Designing a nanobody against a DUF397 domain-containing protein

The surface to be covered is a patch of beta strands and neighbouring loops on a DUF397 domain-containing protein from Pseudonocardiaceae. It mixes several arginines with small residues such as glycine, alanine and threonine.

The target sequence, which may be one domain of the protein, is: MDLVERAATPSVGTRRAWRIHCSDVVNRERCLTVVVDKGKVVLVGPPGETAVLSAGQLGQLRTALREAADQAER

The starting binder is a nanobody of 121 residues: QVQLQESGGGLVQAGGSLRLSCAASRSISIFDSVNWYRQPPGMQRELVATITSGGDINYADSVKGRFTISRDRARNTVYLQMNSLKPEDTGVYYCNAEEINDREHLLTDYWGQGTQVTVSS

Predicted starting complex, target first:
């Protein structure tokens, strides 16, 4: 283990992510985020809330999921 | 580029307190979240606390009621106030920030170098 090198070396990571606007059940503006992480597609919803999407917002989610699935299969 | 620098670690007796600082080289308002992680000796890194751009705050169960995350936008700094420290809080504490670029569909993680916290019994 090289704890000295890890402590001395700042790092940056990138992942593909798509932010989808949505609402919660009381109509507050929230986001649902689609992230690709090590071959997995992760949906990060509003913390402790339900995500509600209109038809147009659902279309954006569909597109994001298609792109994420393609990225994850690589 | 973004640089994160932690400070405030050290050796402290059980029951004591420390305040960690994470200074960012750019406005912390650009991050979707700023997080504190820790890595105990010989163990995996674990999330300790998070503050989102909207001000939502979450803690790991093991630190709730003892640790407080806060931010100072004017100083581009996020803090972790650690009270009632226990030997099991020993580890390297890392600051992490996440930024989402909607145009490029990228989530970028920035990590600091870490600061050692040692809690003696």
């Amino acid at each position: 283990m090289d704890l000295v090198e890890r402590a001395a070396t700042p790092s940056v990571g990138t992942r593909r992510a798509w932010r989808i606007h949505c609402s919660d059940v009381v109509n507050r503006e929230r986001c649902l985020t689609v992230v690709v992480d090590k071959g997995k597609v992760v949906l990060v919803g509003p913390p402790g809330e339900t995500a509600v999407l209109s038809a147009g917002q659902l279309g954006q989610l569909r597109t994001a999921l298609r792109e994420a699935a393609d990225q994850a299969e690589r | 580029q973004v640089q994160l620098q932690e400070s405030g670690g050290g050796l402290v007796q059980a029951g004591g307190s420390l305040r960690l600082s994470c200074a960012a080289s750019r406005s912390i308002s650009i991050f979707d979240s700023v997080n504190w992680y820790r890595q105990p000796p010989g163990m995996q890194r674990e999330l300790v606390a998070t503050i989102t751009s909207g001000g939502d705050i979450n803690y790991a169960d093991s630190v709730k009621g003892r640790f407080t995350i806060s931010r100072d936008r004017a100083r581009n700094t996020v803090y972790l106030q650690m009270n009632s420290l226990k030997p099991e809080d020993t580890g390297v504490y890392y600051c992490n920030a996440e930024e989402i670029n909607d145009r490029e569909h990228l989530l970028t993680d920035y990590w600091g170098q870490g600061t050692q916290v040692t809690v003696s019994s």

Residues are numbered sequentially along each chain, not by an antibody scheme, and CDR1, CDR2 and CDR3 are the nanobody's variable loops. Each step makes one or more changes to the incumbent, the best design so far, and is compared with it. All structures and binding effects here are computed rather than measured, and may be mistaken.

The first step is Leu107→Thr/Tyr110→Val, in CDR3. The starting nanobody cannot be placed reliably on the target, so neither old residue has known partners. Set against the incumbent, the variant is predicted to be a weaker binder. It has no dependable placement either. Both changes shrink a side chain and may remove useful packing surface, but no contacts confirm this.

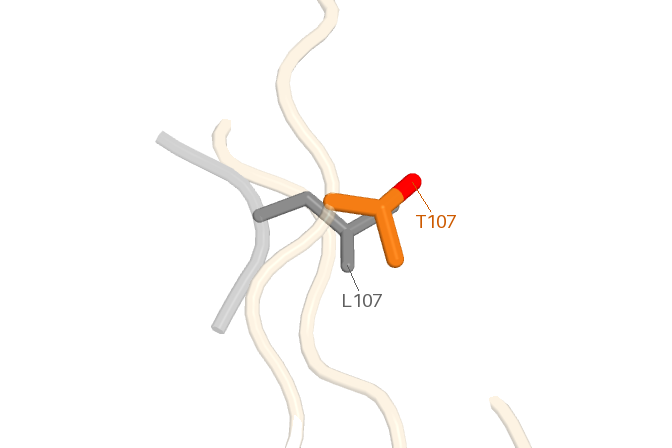
Leu107→Thr is shown with the old binder laid onto the new pose, the old side chain gray and the new one orange; target residues, blue in close-ups, are too distant to be drawn. In every panel, a dashed line is a polar contact in that particular model; the text follows the consensus of the predictions, so the two can differ.

Leu106→Phe/Leu107→Phe replaces adjacent CDR3 leucines, whose contacts are unknown, with aromatic residues. The variant is expected to leave the nanobody less able to bind the target. Its position remains uncertain. Phenylalanine keeps the hydrophobic character of leucine, so the difficulty may lie in size or shape at either site.

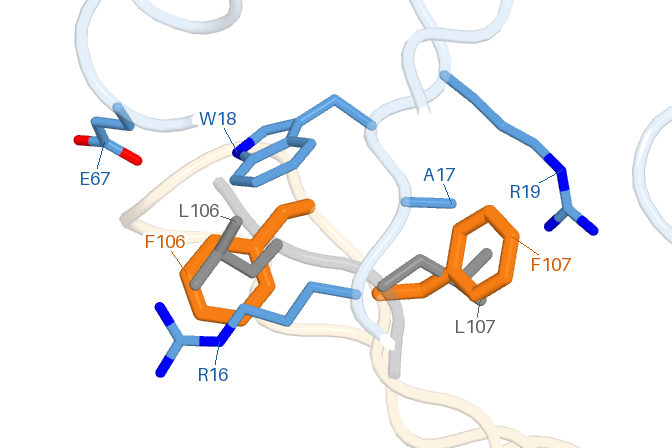
Leu106→Phe/Leu107→Phe appears with target Arg16, Ala17, Trp18, Arg19 and Glu67, the old binder laid onto the new pose.

Next, Asp102→Trp/Thr108→Ser/Asp109→Trp exchanges two CDR3 aspartates for large rings and trims a threonine, all without established partners. The variant is modelled as binding the target worse, and yields no trustworthy contacts. Removing negative charge might be costly near an arginine-rich surface, but that cannot be separated from the added bulk.

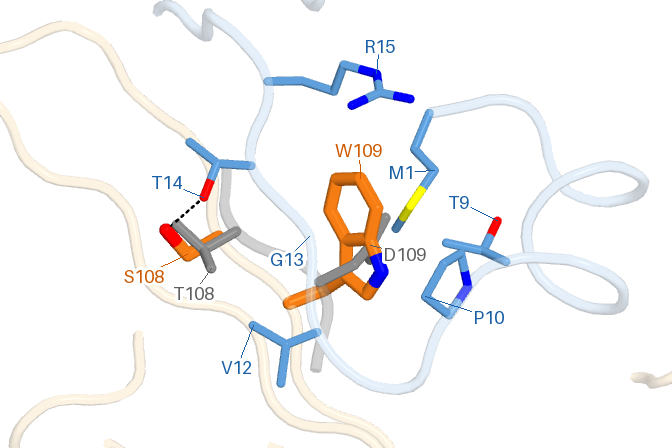
Thr108→Ser and Asp109→Trp are shown with target residues including Val12, Gly13, Thr14 and Arg15.

Gly54→Asp/Ile100→Leu/Asp102→Tyr combines a CDR2 change with two in CDR3, again at residues whose contacts are unresolved. Following these changes, the target is expected to be bound worse than by the incumbent. No reliable complex emerges to explain why.

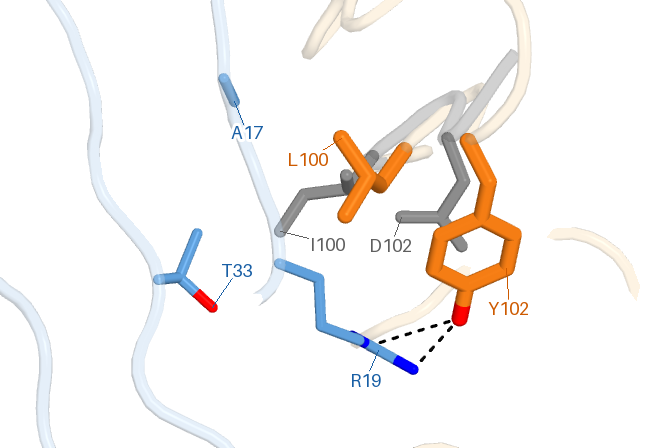
Ile100→Leu and Asp102→Tyr are shown with target Ala17, Arg19 and Thr33.

Glu98→Leu/Asp102→Gln/Leu107→Tyr removes two acids from CDR3 and puts a ring in place of a leucine. What the old residues touch is unknown. Compared with the incumbent, this is a weaker binder in the prediction. The variant also lacks a settled position, and the loss cannot be traced to any one change.

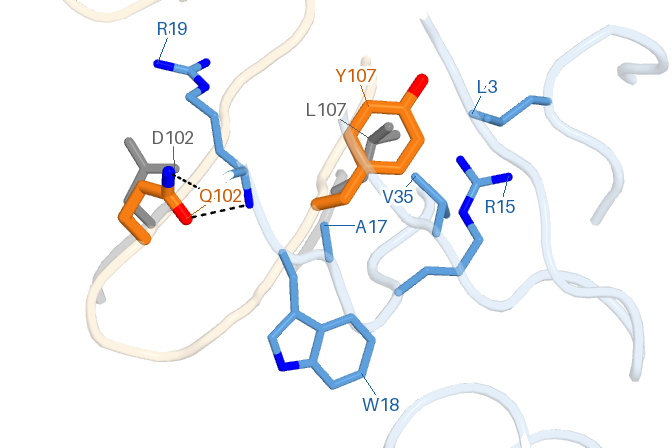
Asp102→Gln and Leu107→Tyr appear with target residues including Arg15, Ala17, Trp18 and Arg19.

Ile100→Asn/Asp102→Glu makes one CDR3 residue polar and lengthens a nearby acid, neither having assigned contacts. The pair is predicted to leave the nanobody less able to bind. Charge is preserved, so lost hydrophobic surface or altered reach could matter, though there is no credible pose to check this against.

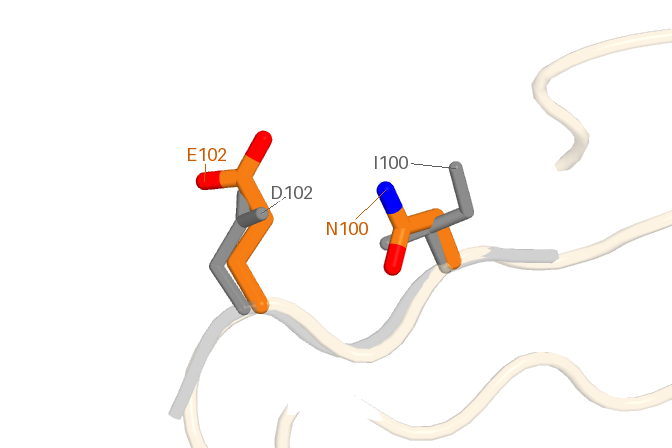
Ile100→Asn/Asp102→Glu is shown with the old binder laid onto the new pose and no target residue near enough to draw.

Asp56→Glu lengthens a CDR2 acid, also without known partners, by one methylene group. The variant is computed to bind the target about as well, and the starting design remains the incumbent. Placement is still uncertain, but the result suggests that the exact length of this acid matters little here.

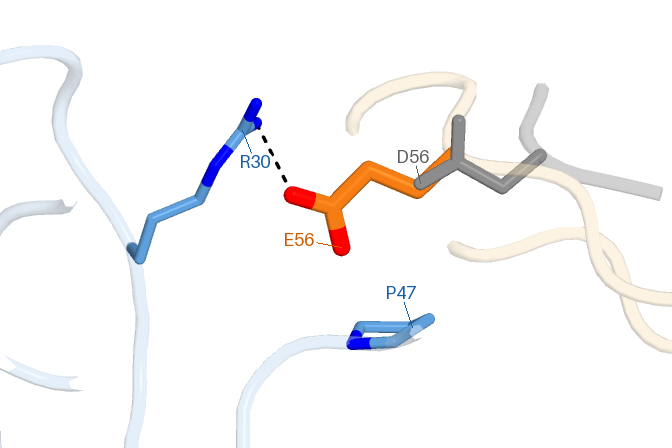
Asp56→Glu is shown with target Arg30 and Pro47.

Leu106→Lys/Leu107→Gln/Thr108→Lys puts long polar side chains at three consecutive CDR3 positions with undetermined contacts. Afterwards, the target is predicted to be bound worse than by the incumbent. The complex stays unresolved, although two added lysines could plausibly be repelled by the target's arginines.

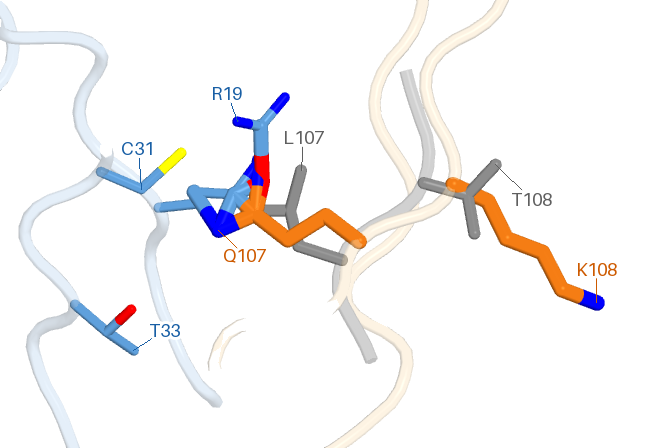
Leu107→Gln and Thr108→Lys appear with target Arg19, Cys31 and Thr33, the old binder laid onto the new pose.

Gly54→Arg/Asp109→Tyr adds a long basic side chain to CDR2 and swaps a CDR3 acid for a ring. Neither old residue has a defined contact. Set against the incumbent, the variant is predicted to be a stronger binder, and both changes are carried forward.

The nanobody now takes a well-defined position. Its Tyr109 forms a backbone-to-backbone hydrogen bond with target Gly13 and lies against Gly13, Thr14 and Arg15. Its Arg54 sits near target Arg30, a potentially repulsive pairing. A flat ring can lie close over a glycine, which may help, but neither change is tested alone.

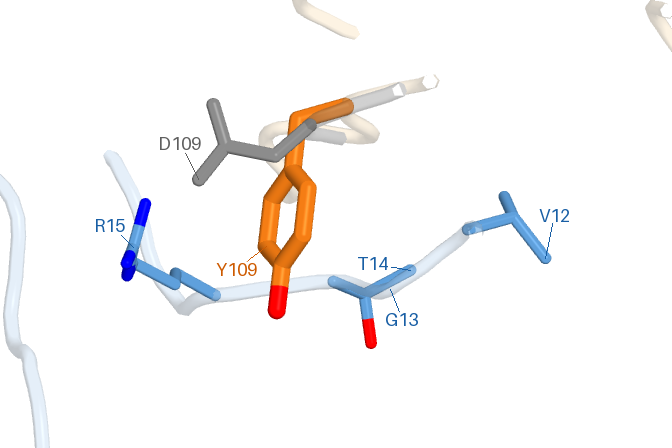
Asp109→Tyr is shown with target Val12, Gly13, Thr14 and Arg15.

Asp32→Tyr alters a CDR1 residue that forms a salt bridge with target Arg19 in the new incumbent. The change is expected to leave the nanobody less able to bind. The well-defined placement disappears, perhaps because a bulky ring fits poorly where a short polar side chain met the arginine.

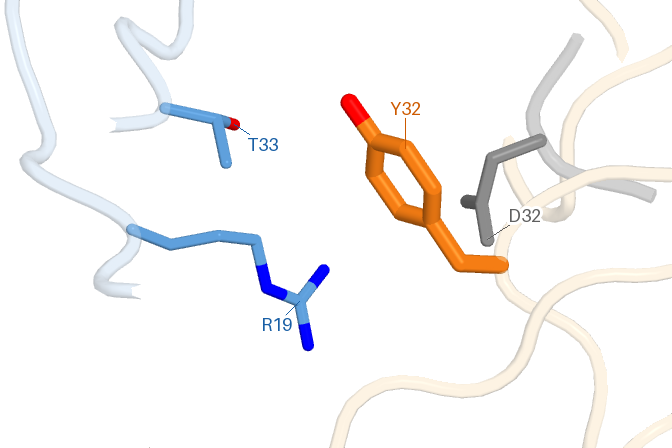
Asp32→Tyr is shown with target Arg19 and Thr33.

Asp32→Asn/Gly55→Arg/Asp56→Gly revisits that partner of Arg19 along with two CDR2 residues. Gly55 has no consistent contact, while Asp56 forms a salt bridge with target Arg30. The variant is modelled as binding the target far better, and it becomes the incumbent with all three changes.

Asn32 keeps hold of target Arg19 through a hydrogen bond. Arg55 only grazes target Arg30, and Gly56 brushes Arg30 and Pro47. Meanwhile the nanobody's Arg54 gains a backbone hydrogen bond with target Arg30 and rests against Cys31. The improvement comes despite two lost salt bridges, possibly because moving the flexible glycine lets CDR2 settle more closely, though the credit belongs to the set.

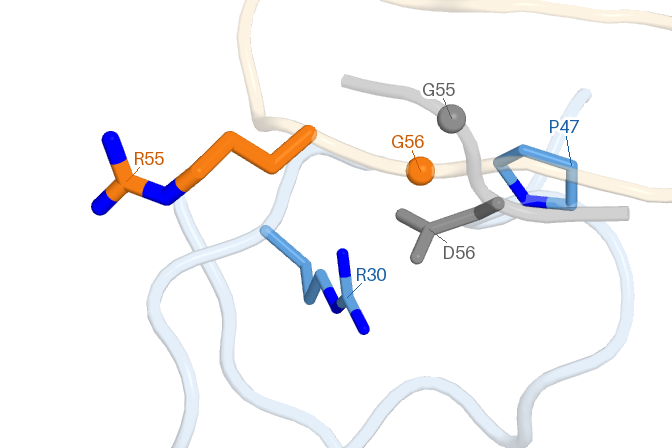
Gly55→Arg and Asp56→Gly are shown with target Arg30 and Pro47.

Leu107→Glu introduces an acid at a CDR3 residue that pairs its backbone with target Arg15 and leans on Ala17. Following this change, the target is predicted to be bound far worse than by the incumbent. No reliable placement survives. Despite the arginines nearby, this side chain probably occupies a nonpolar spot where burying a charge is costly. The earlier losses involving threonine, glutamine and aromatic rings here fit a preference for leucine, though all came with other changes.

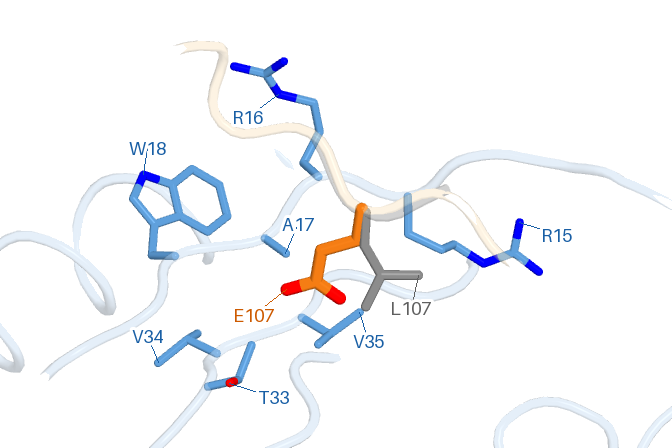
Leu107→Glu appears with target residues including Arg15, Ala17, Thr33 and Val35, the variant laid onto the earlier design's pose.

Asn32→Asp/Asn58→Ala/His105→Asn involves all three loops. Asn32 hydrogen-bonds to target Arg19, and Asn58 lies against target Pro47 and Gly48. His105 makes backbone hydrogen bonds with target Arg16 and Ala17 and touches Trp18. Beside the incumbent, the variant is computed to be a far weaker binder.

Asp32 restores the salt bridge and Asn105 keeps the histidine's contacts, but Ala58 reaches only Pro47. Elsewhere in the nanobody, Ile100 gains a backbone hydrogen bond with target Arg19, Thr50 leaves Pro47, and Arg54 loses its backbone hydrogen bond with Arg30. The losses cluster in CDR2, suggesting that this loop loosens, without showing which change is responsible.

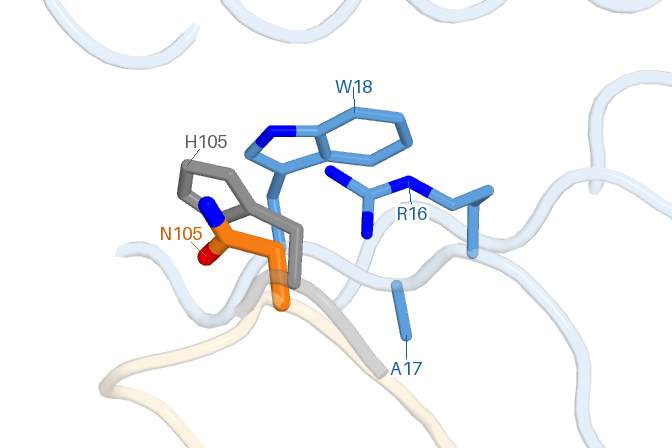
His105→Asn is shown with target Arg16, Ala17 and Trp18.

Gly56→Asp/Asn58→His/Leu107→Asp alters the glycine that skims target Arg30 and Pro47, the asparagine on Pro47 and Gly48, and the leucine at Arg15 and Ala17. The combination is expected to leave the nanobody far less able to bind. Its position becomes uncertain. Asp107 echoes the unfavorable glutamate at that site, but the CDR2 changes may contribute too.

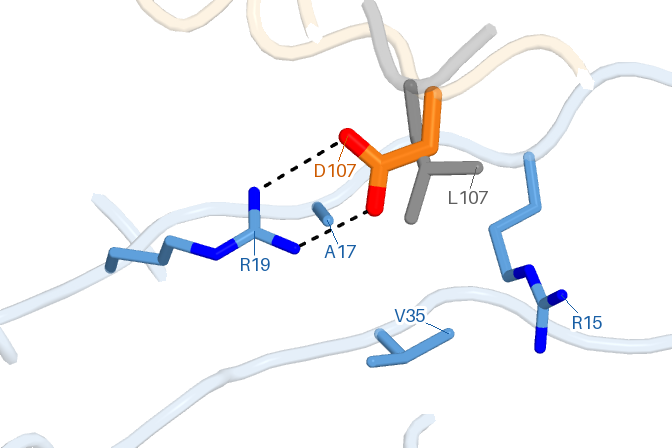
Leu107→Asp is shown with target Arg15, Ala17, Arg19 and Val35.

Gly56→Val/His105→Leu puts branched hydrophobic residues in place of the same lightly touching glycine and the histidine alongside target Arg16, Ala17 and Trp18. In the prediction, the variant binds the target far worse. No dependable contacts remain. Valine might restrict the CDR2 turn, or leucine might suit the site beside Trp18 less well than a flat polar ring.

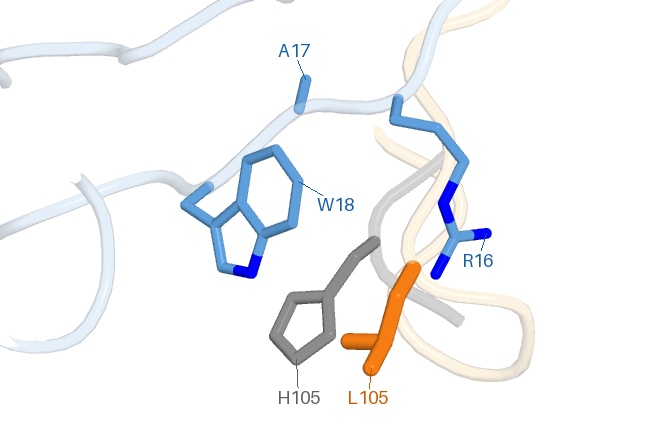
His105→Leu appears with target Arg16, Ala17 and Trp18, the variant laid onto the earlier design's pose.

Glu98→Asp shortens a CDR3 acid that makes only glancing contact with target Leu3. With this change, the target is expected to be bound better than by the incumbent, and Asp98 is carried forward. It has no persistent partner on the target, so its contacts do not explain the gain. An indirect effect on the shape of CDR3 is possible.

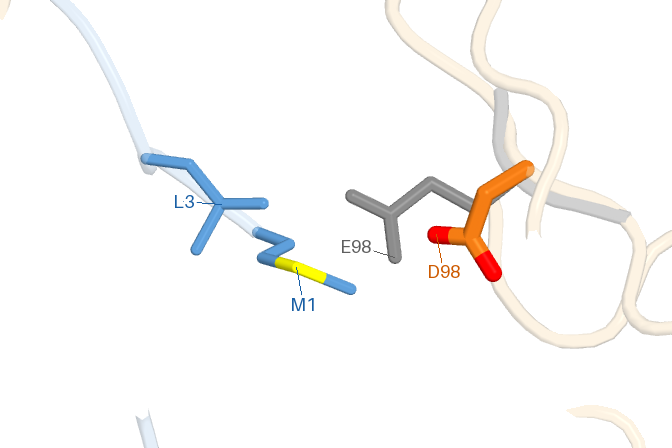
Glu98→Asp is shown with target Met1 and Leu3.

Arg54→Asp/Asp98→Ala/His105→Pro reverses one charge, removes another and introduces a proline. Arg54 by now forms a salt bridge with target Glu29, hydrogen-bonds with His21 and Arg30, and lies along Arg30 and Cys31. Asp98 has no regular partner, and His105 still meets target Arg16, Ala17 and Trp18. Against the incumbent, the variant is predicted to be a far weaker binder. It cannot be placed reliably. Asp54 could repel Glu29, and proline, lacking a backbone amide hydrogen, could disrupt pairing with the target strand, but these effects are not separated.

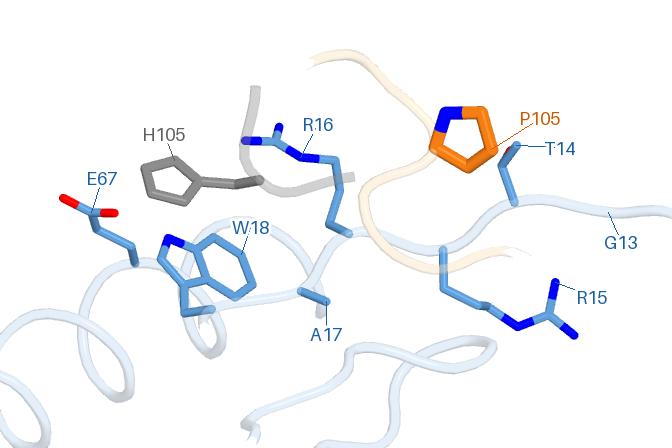
His105→Pro appears with target residues including Arg15, Arg16, Ala17 and Trp18, the variant laid onto the earlier design's pose.

The best design overall carries Asp32→Asn/Gly54→Arg/Gly55→Arg/Asp56→Gly/Glu98→Asp/Asp109→Tyr. It has a confidently modelled interface and is predicted to bind far better than the starting nanobody.

Its sequence is: QVQLQESGGGLVQAGGSLRLSCAASRSISIFNSVNWYRQPPGMQRELVATITSRRGINYADSVKGRFTISRDRARNTVYLQMNSLKPEDTGVYYCNADEINDREHLLTYYWGQGTQVTVSS

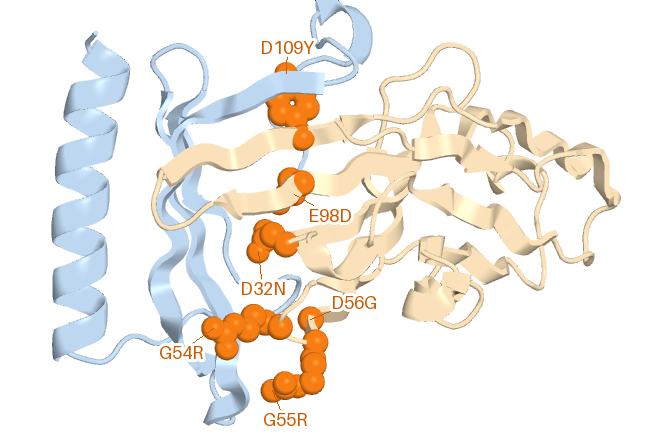
The whole final complex is shown with the target pale blue, the binder pale orange and the side chains that differ from the start as orange spheres.

The predictions favor a binder whose CDR3 runs alongside target Ser11 to Trp18, with backbone hydrogen bonds from His105, Leu107, Tyr109 and the framework residue Trp111. The preferred side chains here are a leucine at 107 over target Ala17 and a tyrosine at 109 across Val12 to Arg15. Target Arg19 is met by a short polar residue at binder position 32, packing from Ile100 and a salt bridge from Asp102, and every combination replacing that aspartate fares worse.

In CDR2, the predictions favor a long basic residue at 54 reaching target Glu29, a glycine at 56, and Thr50, Thr52 and Asn58 against target Pro47. They most directly disfavor an acid at binder position 107 and tyrosine at 32. Evidence from combined changes also argues against replacing Asn58 or His105, or putting an acid at 54. Although this surface is rich in arginine, the models reward backbone pairing and close fit more consistently than added negative charge.